The target is a clan AA aspartic protease from Methylococcales, or possibly one domain of it.

Target sequence: MKFKRTRLNQYLVLCLLMFNHNCLADEVALIDRNGVYMTPITLNDSIVVTGILDTGASEMFIPFNVIASLIQTGAITTKDILTEGVYTLADGTTKSRERVNIAKIMIGNTTFNNISAIVGANNSNVLIGQSLLKNINYSIDNKKKLLITSMTDEILSTN

The site combines a helical face carrying F64, A68, I71 and Q72, a neighboring stretch with T77, T78 and I81, and strand and loop residues including R97, E98, V119 and N122. A 92-residue minibinder meets it mainly through its second and fifth helices.

Starting binder: SEEEESLLGMSPSEMMRLYFSFINENADYFVEVYKEGEEEGDDEEDVIDYLVGEAIEELSKRNKAFKKFEEENEKLVFLVGKHKLEEFLEAA

A model of the two together, with the target as the first chain:
């Protein structure tokens, strides 16, 4: 009886430690559509859109119709209009496009604040690019169709 | 009704509704001026910027609440107009 009680307390502590460790990472389900990974994201607690995970894109891309909706609700104001960004098209040409600040983006259980995005053509795709992804450590589990995220080492070391 | 609009101010939603309606109602004019600019070898960005400026100027003459909104939100109003006009010009 005494020995069993002591072992039970050890298992409870181990379970709590394992549970706490797992809370430091997030797993986001990916939709595989014709070889393209997609996931829902929430913009400014206002609009939910489905974005393409694009690690090769230098910035987030958000189509004008989505940006217009955020403007209509007041979620984007004049203070959120940034300097233009330059991006390269598939044919190698470069184009200058307006950029906006998105105050809050949520993916799974992770919140990103103040993410810049390039305003894309109407009804174009939302691209989840490096302006968002550079803020985390991430990996892709192709078998489970998961985006696995964790905070950067800098954030983990502040406490 | 114009005085009432001035007292209440213009919301972003009201601004966009008015702006898009104006662009739609005058789409043939915008397309015509754009095509003339192409024929004359004018820079596309300069032509679009000119047309956005004309739309803003005309709306500001017609609607005091829009004028006040634009004066307080110049970058946002220009961005909205430019992308809306690009949409029409690409479809034309």
């Amino acid at each position: 009886m005494k020995f069993k009680r002591t072992r039970l307390n050890q298992y409870l502590v181990l379970c709590l430690l394992m549970f706490n460790h797992n809370c430091l990472a997030d797993e986001v389900a990916l939709i595989d559509r014709n070889g393209v990974y997609m996931t829902p994201i929430t913009l400014n607690d206002s609009i939910v859109v489905t974005g393409i995970l694009d690690t090769g894109a230098s910035e987030m891309f958000i189509p004008f119709n989505v940006i217009a909706s955020l403007i209509q609700t007041g979620a984007i104001t004049t203070k959120d209009i940034l300097t233009e960004g330059v991006y390269t098209l598939a044919d190698g040409t470069t184009k200058s496009r307006e950029r906006v600040n998105i105050a809050k983006i949520m993916i799974g259980n992770t919140t990103f604040n103040n993410i810049s995005a390039i305003v894309g053509a109407n009804n174009s795709n939302v691209l989840i690019g490096q302006s968002l992804l550079k803020n985390i450590n991430y990996s892709i589990d192709n078998k489970k169709k998961l985006l696995i995220t964790s905070m950067t080492d800098e954030i983990l070391s502040t406490n | 009704s114009e005085e009432e609009e001035s007292l209440l101010g213009m919301s972003p939603s009201e601004m966009m509704r008015l702006y898009f309606s104006f662009i739609n109602e005058n789409a043939d004019y915008f397309v015509e001026v754009y095509k003339e600019g192409e024929e004359e070898g004018d820079d596309e960005e300069d032509v679009i910027d000119y047309l956005v400026g004309e739309a803003i100027e005309e709306l500001s003459k017609r609607n005091k609440a829009f004028k006040k909104f634009e004066e307080e939100n110049e970058k946002l109003v220009f961005l909205v107009g430019k992308h809306k006009l690009e949409e029409f010009l690409e479809a034309a």

All structures and changes in binding described here are computed, and none has been confirmed by measurement. Each candidate is made from the current lead, initially the starting binder, and compared with it. Residues belong to the binder unless assigned to the target.

Predicted effect on affinity, K75E/E86Y: strongly detrimental. In the lead, these fifth-helix residues lie against target I81 and form a salt bridge with target R97, respectively. The candidate has no reliable pose. Tyrosine cannot keep the ion pair, and glutamate offers isoleucine less hydrocarbon than lysine does, so either swap could be responsible.

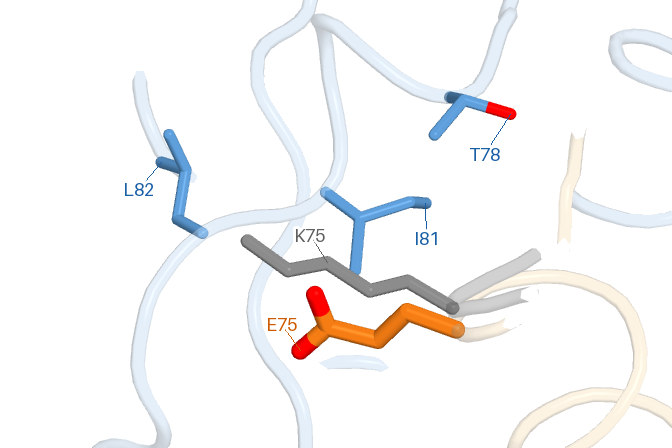
K75E overlaid on the lead's pose near target T78, I81 and L82, with the old side chain gray, the new one orange and target residues blue. In every panel, a dashed line is a polar contact in that particular model; the description keeps to bonds found in a majority of the models.

Our calculations indicate that S13G/N73D greatly disfavors complex formation. S13, in the second helix, only grazes target Q72, while loop residue N73 hydrogen-bonds to target T78. The candidate cannot be placed with confidence. Glycine may loosen the helix, and aspartate replaces an amide that can donate hydrogen bonds with a charged acceptor.

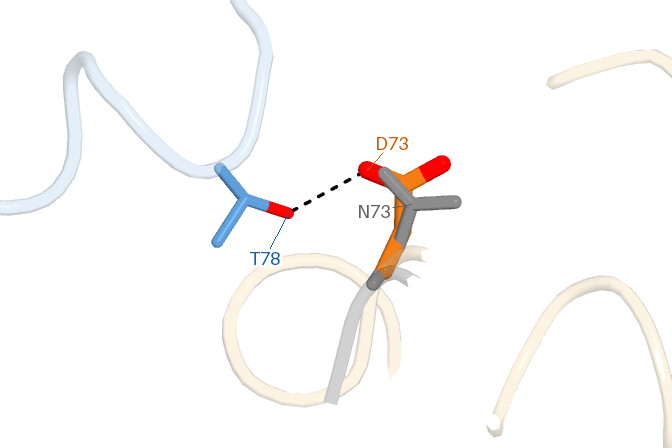
N73D beside target T78.

As a result of K75Q/H83T, predicted affinity falls sharply. H83, in the fifth helix, rests against target F64, E98 and V119 and hydrogen-bonds to that glutamate. No dependable complex emerges. Threonine is probably too short to span these partners, although the altered contact between position 75 and target I81 may also matter.

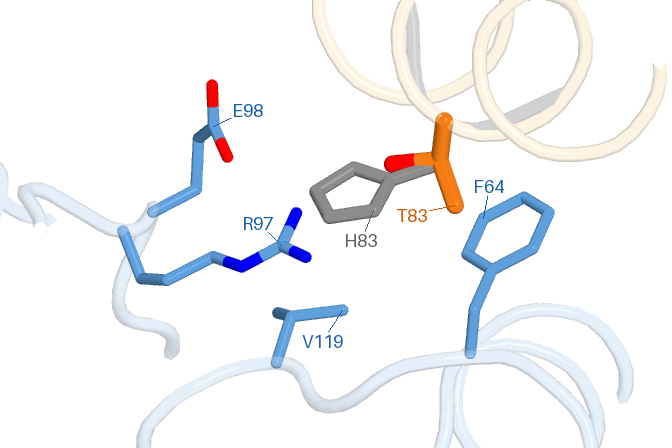
H83T overlaid on the lead's pose among target F64, R97, E98 and V119.

Under L76P/L79V, modelled affinity moves far downward. Both leucines project from the fifth helix, L76 onto target I71, T77 and T78, and L79 onto target I81 and E98. The candidate's pose is uncertain. Proline interrupts helical hydrogen bonding and valine is shorter and less suited to helices, so both shape and packing may suffer.

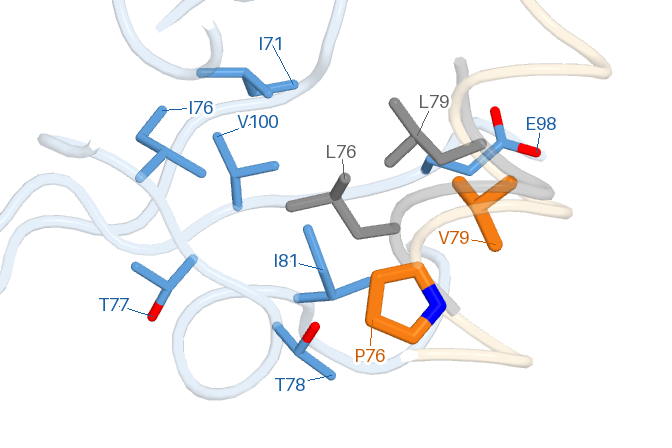
L76P/L79V overlaid on the lead's pose near target I71, T78, I81 and E98.

Expected effect on affinity, K75E/L79A: severely detrimental. K75 and L79 sit one helical turn apart and together cover target I81. Shortening both plausibly leaves that greasy side chain exposed, but the model settles on no pose that could show this.

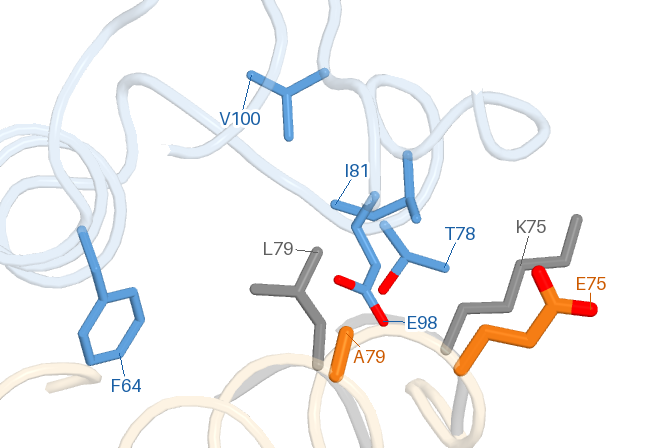
K75E/L79A overlaid on the lead's pose near target I81, E98 and V100.

By our calculations, E86S/E87Q weighs heavily against complex formation. Near the end of the fifth helix, E86 pairs with target R97 and E87 hydrogen-bonds to target N122. The new complex is poorly defined. Glutamine can still hydrogen-bond, but both negative charges are gone, and the lost attraction to arginine is a possible cause.

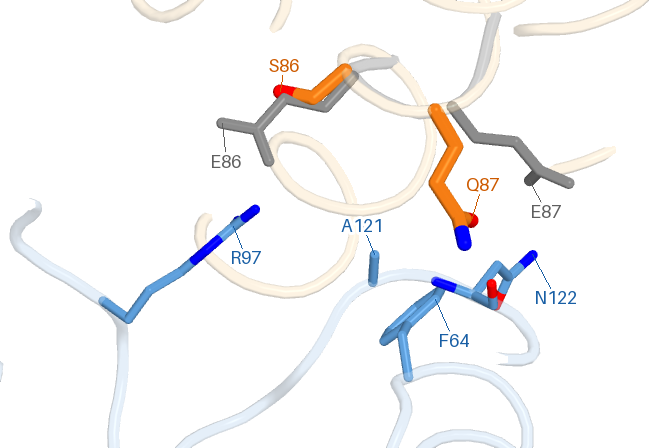
E86S/E87Q overlaid on the lead's pose near target R97 and N122.

With P12T/M16F, computed affinity decreases steeply. In the second helix, P12 and M16 share target I71 and Q72, and M16 also reaches target A68. No trustworthy pose results. A rigid phenyl ring may fit this face less well than flexible methionine, while threonine brings a hydroxyl to a formerly nonpolar position.

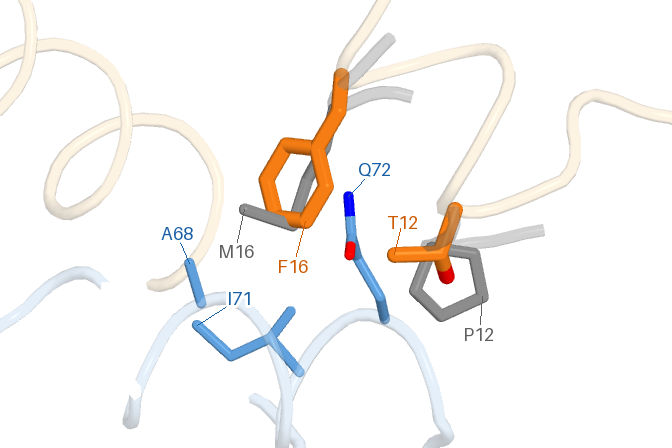
P12T/M16F against target A68, I71 and Q72.

Under H83W/E86N, the binder's predicted affinity drops a long way. The swaps replace the histidine lying between target F64, E98 and V119 and remove the charge facing target R97. With no credible pose, a poor fit of the double ring cannot be distinguished from loss of the salt bridge.

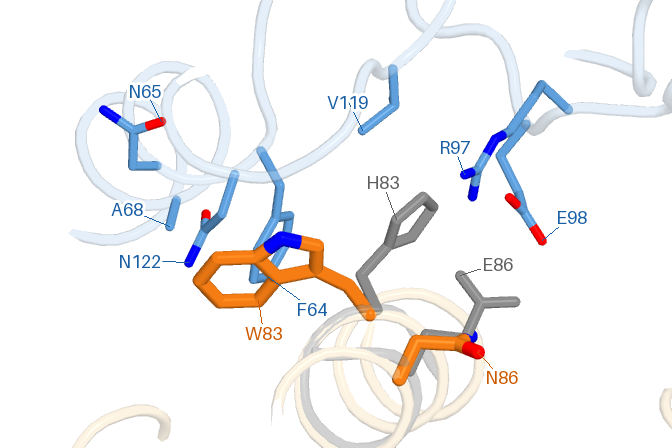
H83W/E86N overlaid on the lead's pose near target F64, R97, E98 and V119.

Predicted effect on affinity, S13A/H83Y: beneficial. Y83 keeps the histidine's contacts, extends its packing to target R97, and adds hydrogen bonds to that arginine and to the backbone of target V119. L79 now reaches target F64 as well. A single ring with a polar tip seems well matched to this partly hydrophobic, partly charged patch. A13 grazes target Q72 just as serine does, but may steady its helix, so the credit cannot be divided. Both swaps enter the current lead.

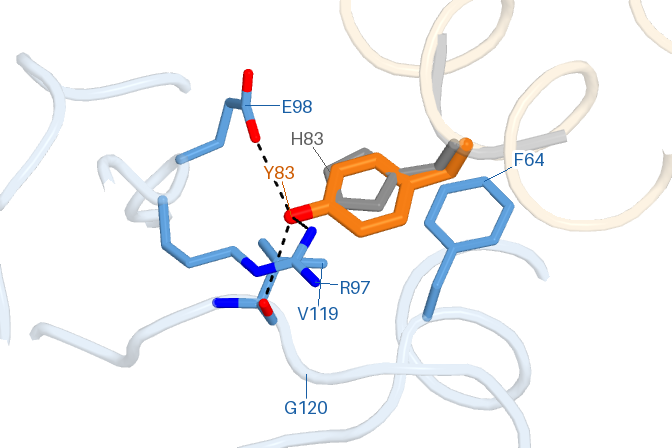
H83Y among target F64, R97, E98, V119 and G120.

The calculations show L76H/L79M strongly disfavoring complex formation. In the current lead, L76 touches target I71, T78 and I81, and L79 touches target F64, I81 and E98. The candidate lacks a convincing pose. Histidine brings polarity to a largely hydrophobic surface, and methionine, though nonpolar, lacks leucine's branched shape.

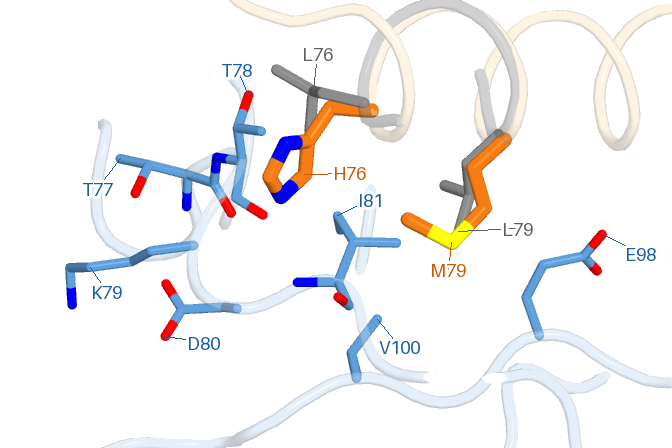
L76H/L79M overlaid on the lead's pose near target T78, I81 and E98.

As a result of N73T/L76A, expected affinity decreases greatly. Both original residues meet target T78, N73 through a hydrogen bond, and the candidate's placement is unreliable. Threonine may not reach that partner, and alanine would probably leave a gap where leucine lies between target I71 and I81.

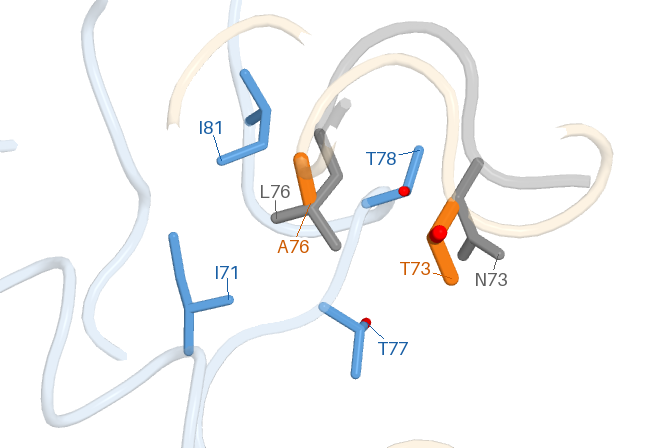
N73T/L76A near target I71, T77, T78 and I81.

Under S11T/E45A, modelled affinity moves upward. Loop position 11 has no lasting target contact before or after, and position 45, in the third helix, gives up a faint one with target S96. Elsewhere, P12 gains contact with target Q72 and F20 with target F64, and the backbone hydrogen bond of Y83 moves from target V119 to E98. N73 no longer packs against target T78, nor L79 against target F64. The swapped residues' own contacts do not explain the gain, which may reflect a small reseating. Both swaps are carried forward.

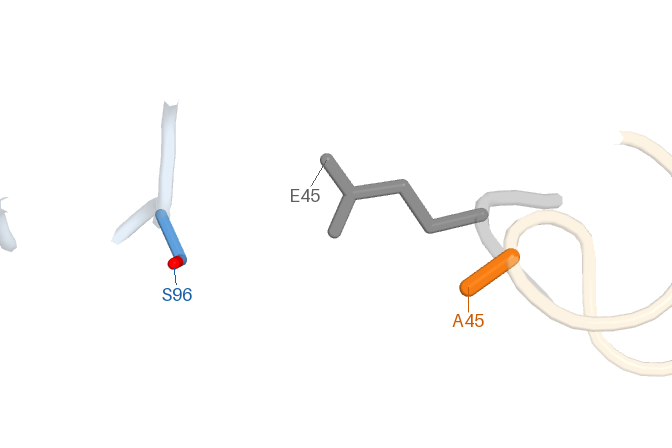
E45A near target S96.

Computed effect on affinity, P12F/K84R: highly detrimental. F12 retains target I71 and Q72 and adds A68, while R84, in the fifth helix, loses lysine's marginal contact with target F64. M16 slips off target Q72, and Y83 loses its packing and backbone hydrogen bond with target E98. The bulky ring may be displacing the binder, gaining a local contact at a cost elsewhere, though K84R could contribute.

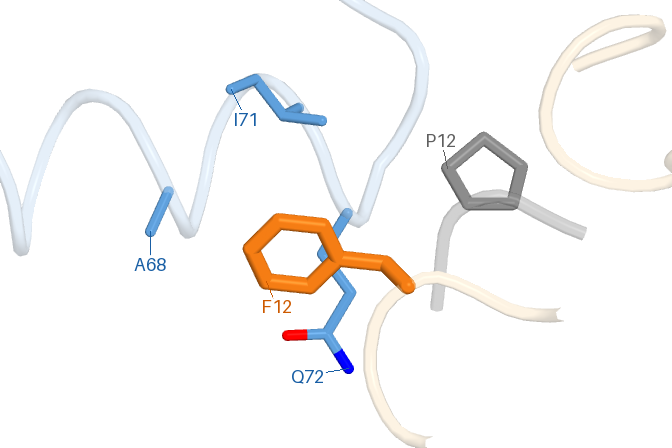
P12F against target A68, I71 and Q72.

Our calculations indicate that P12L/E86D is very unfavorable for complex formation. The swaps alter the contact with target I71 and Q72 and shorten the acid paired with target R97, leaving no well-defined pose. Aspartate keeps the charge but may lack the reach, and leucine may not sit as compactly as proline.

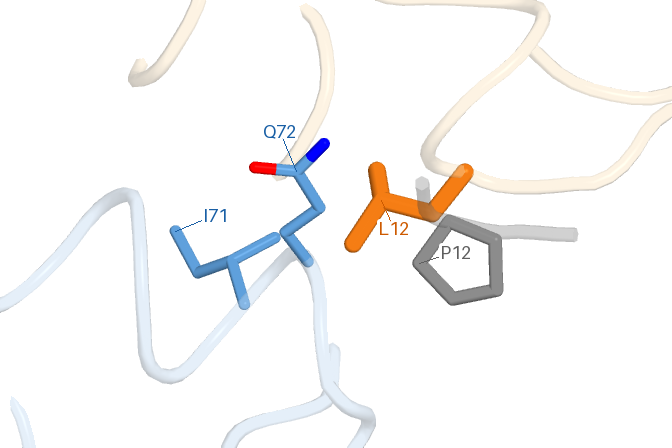
P12L beside target I71 and Q72.

Following L79M/E87Q, predicted affinity falls substantially. In the lead, L79 lies on target I81 and E98, whereas E87 now only skims target N122. The candidate has no secure pose. The firmer contact makes L79M the likelier cause, but each swap has appeared in another unfavorable pair and neither is tested alone.

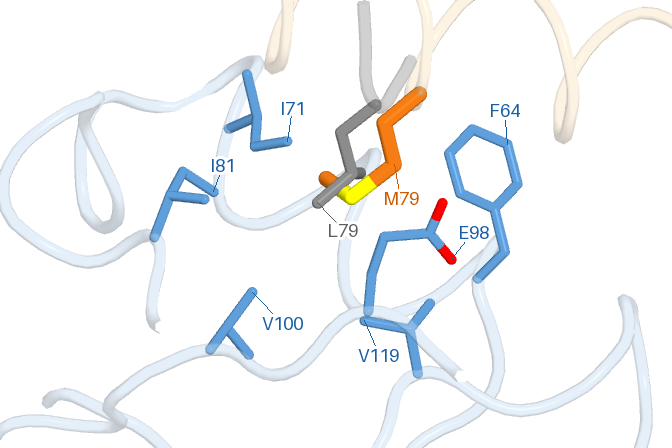
L79M near target F64, I81, E98 and V100.

Under L8G/A45D, expected affinity rises. Position 8, in the first helix, makes no sustained target contact as either residue. D45 lightly brushes target S96, and K82 in the fifth helix gains a hydrogen bond to that serine's backbone. The effect may be indirect, and the contacts do not single out either swap. The return of an acid at position 45 suggests that negative charge there is not itself a problem. Both swaps are kept.

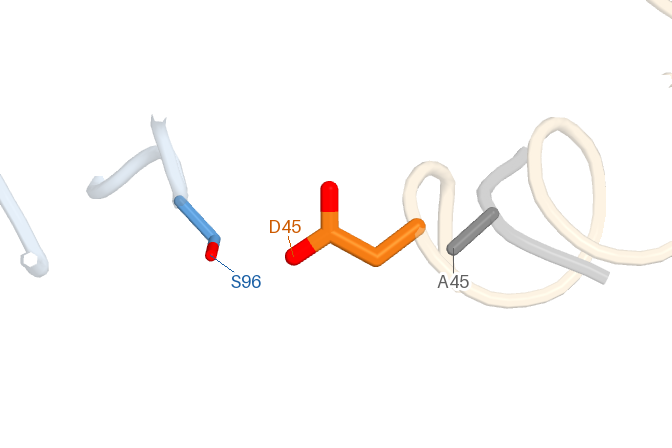
A45D near target S96.

This candidate is the best overall. It differs from the start by L8G/S11T/S13A/E45D/H83Y and is predicted to bind far better, with a confidently modelled interface that also includes a salt bridge from E44 to target K95 and packing of K84 on target F64.

Final binder: SEEEESLGGMTPAEMMRLYFSFINENADYFVEVYKEGEEEGDDEDDVIDYLVGEAIEELSKRNKAFKKFEEENEKLVFLVGKYKLEEFLEAA

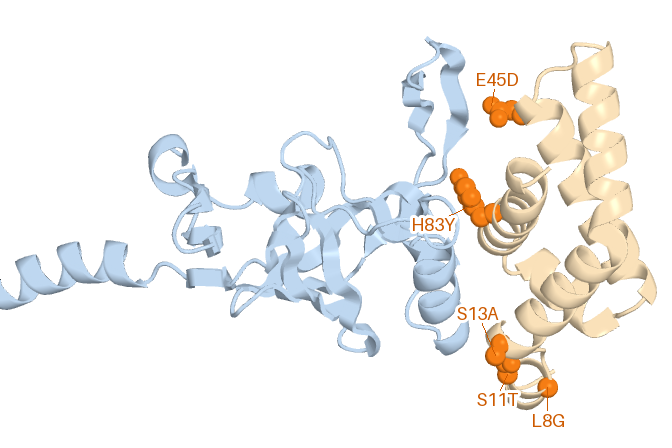
The whole final complex, with the target pale blue, the binder pale orange and side chains that differ from the start as orange spheres.

For this target, the predictions favor a fifth helix that lays L76, L79 and the hydrocarbon stem of K75 over target I71 and I81, with tyrosine at position 83 bridging target F64, R97, E98 and V119. Around this core they favor complementary charges, K82 for target E98 and E86 for target R97, and hydrogen bonds from N73 to target T78 and from E87 to target N122. On the second helix, compact P12, flexible M16 and aromatic F20 cover the target's helical face.

The predictions disfavor candidates that replace either leucine, put larger side chains at position 12, or shorten or neutralize E86, even when the swap looks conservative. The peripheral positions 8, 11, 13 and 45 appear more open to change. Because every candidate carries paired swaps, these preferences for individual positions remain inferences.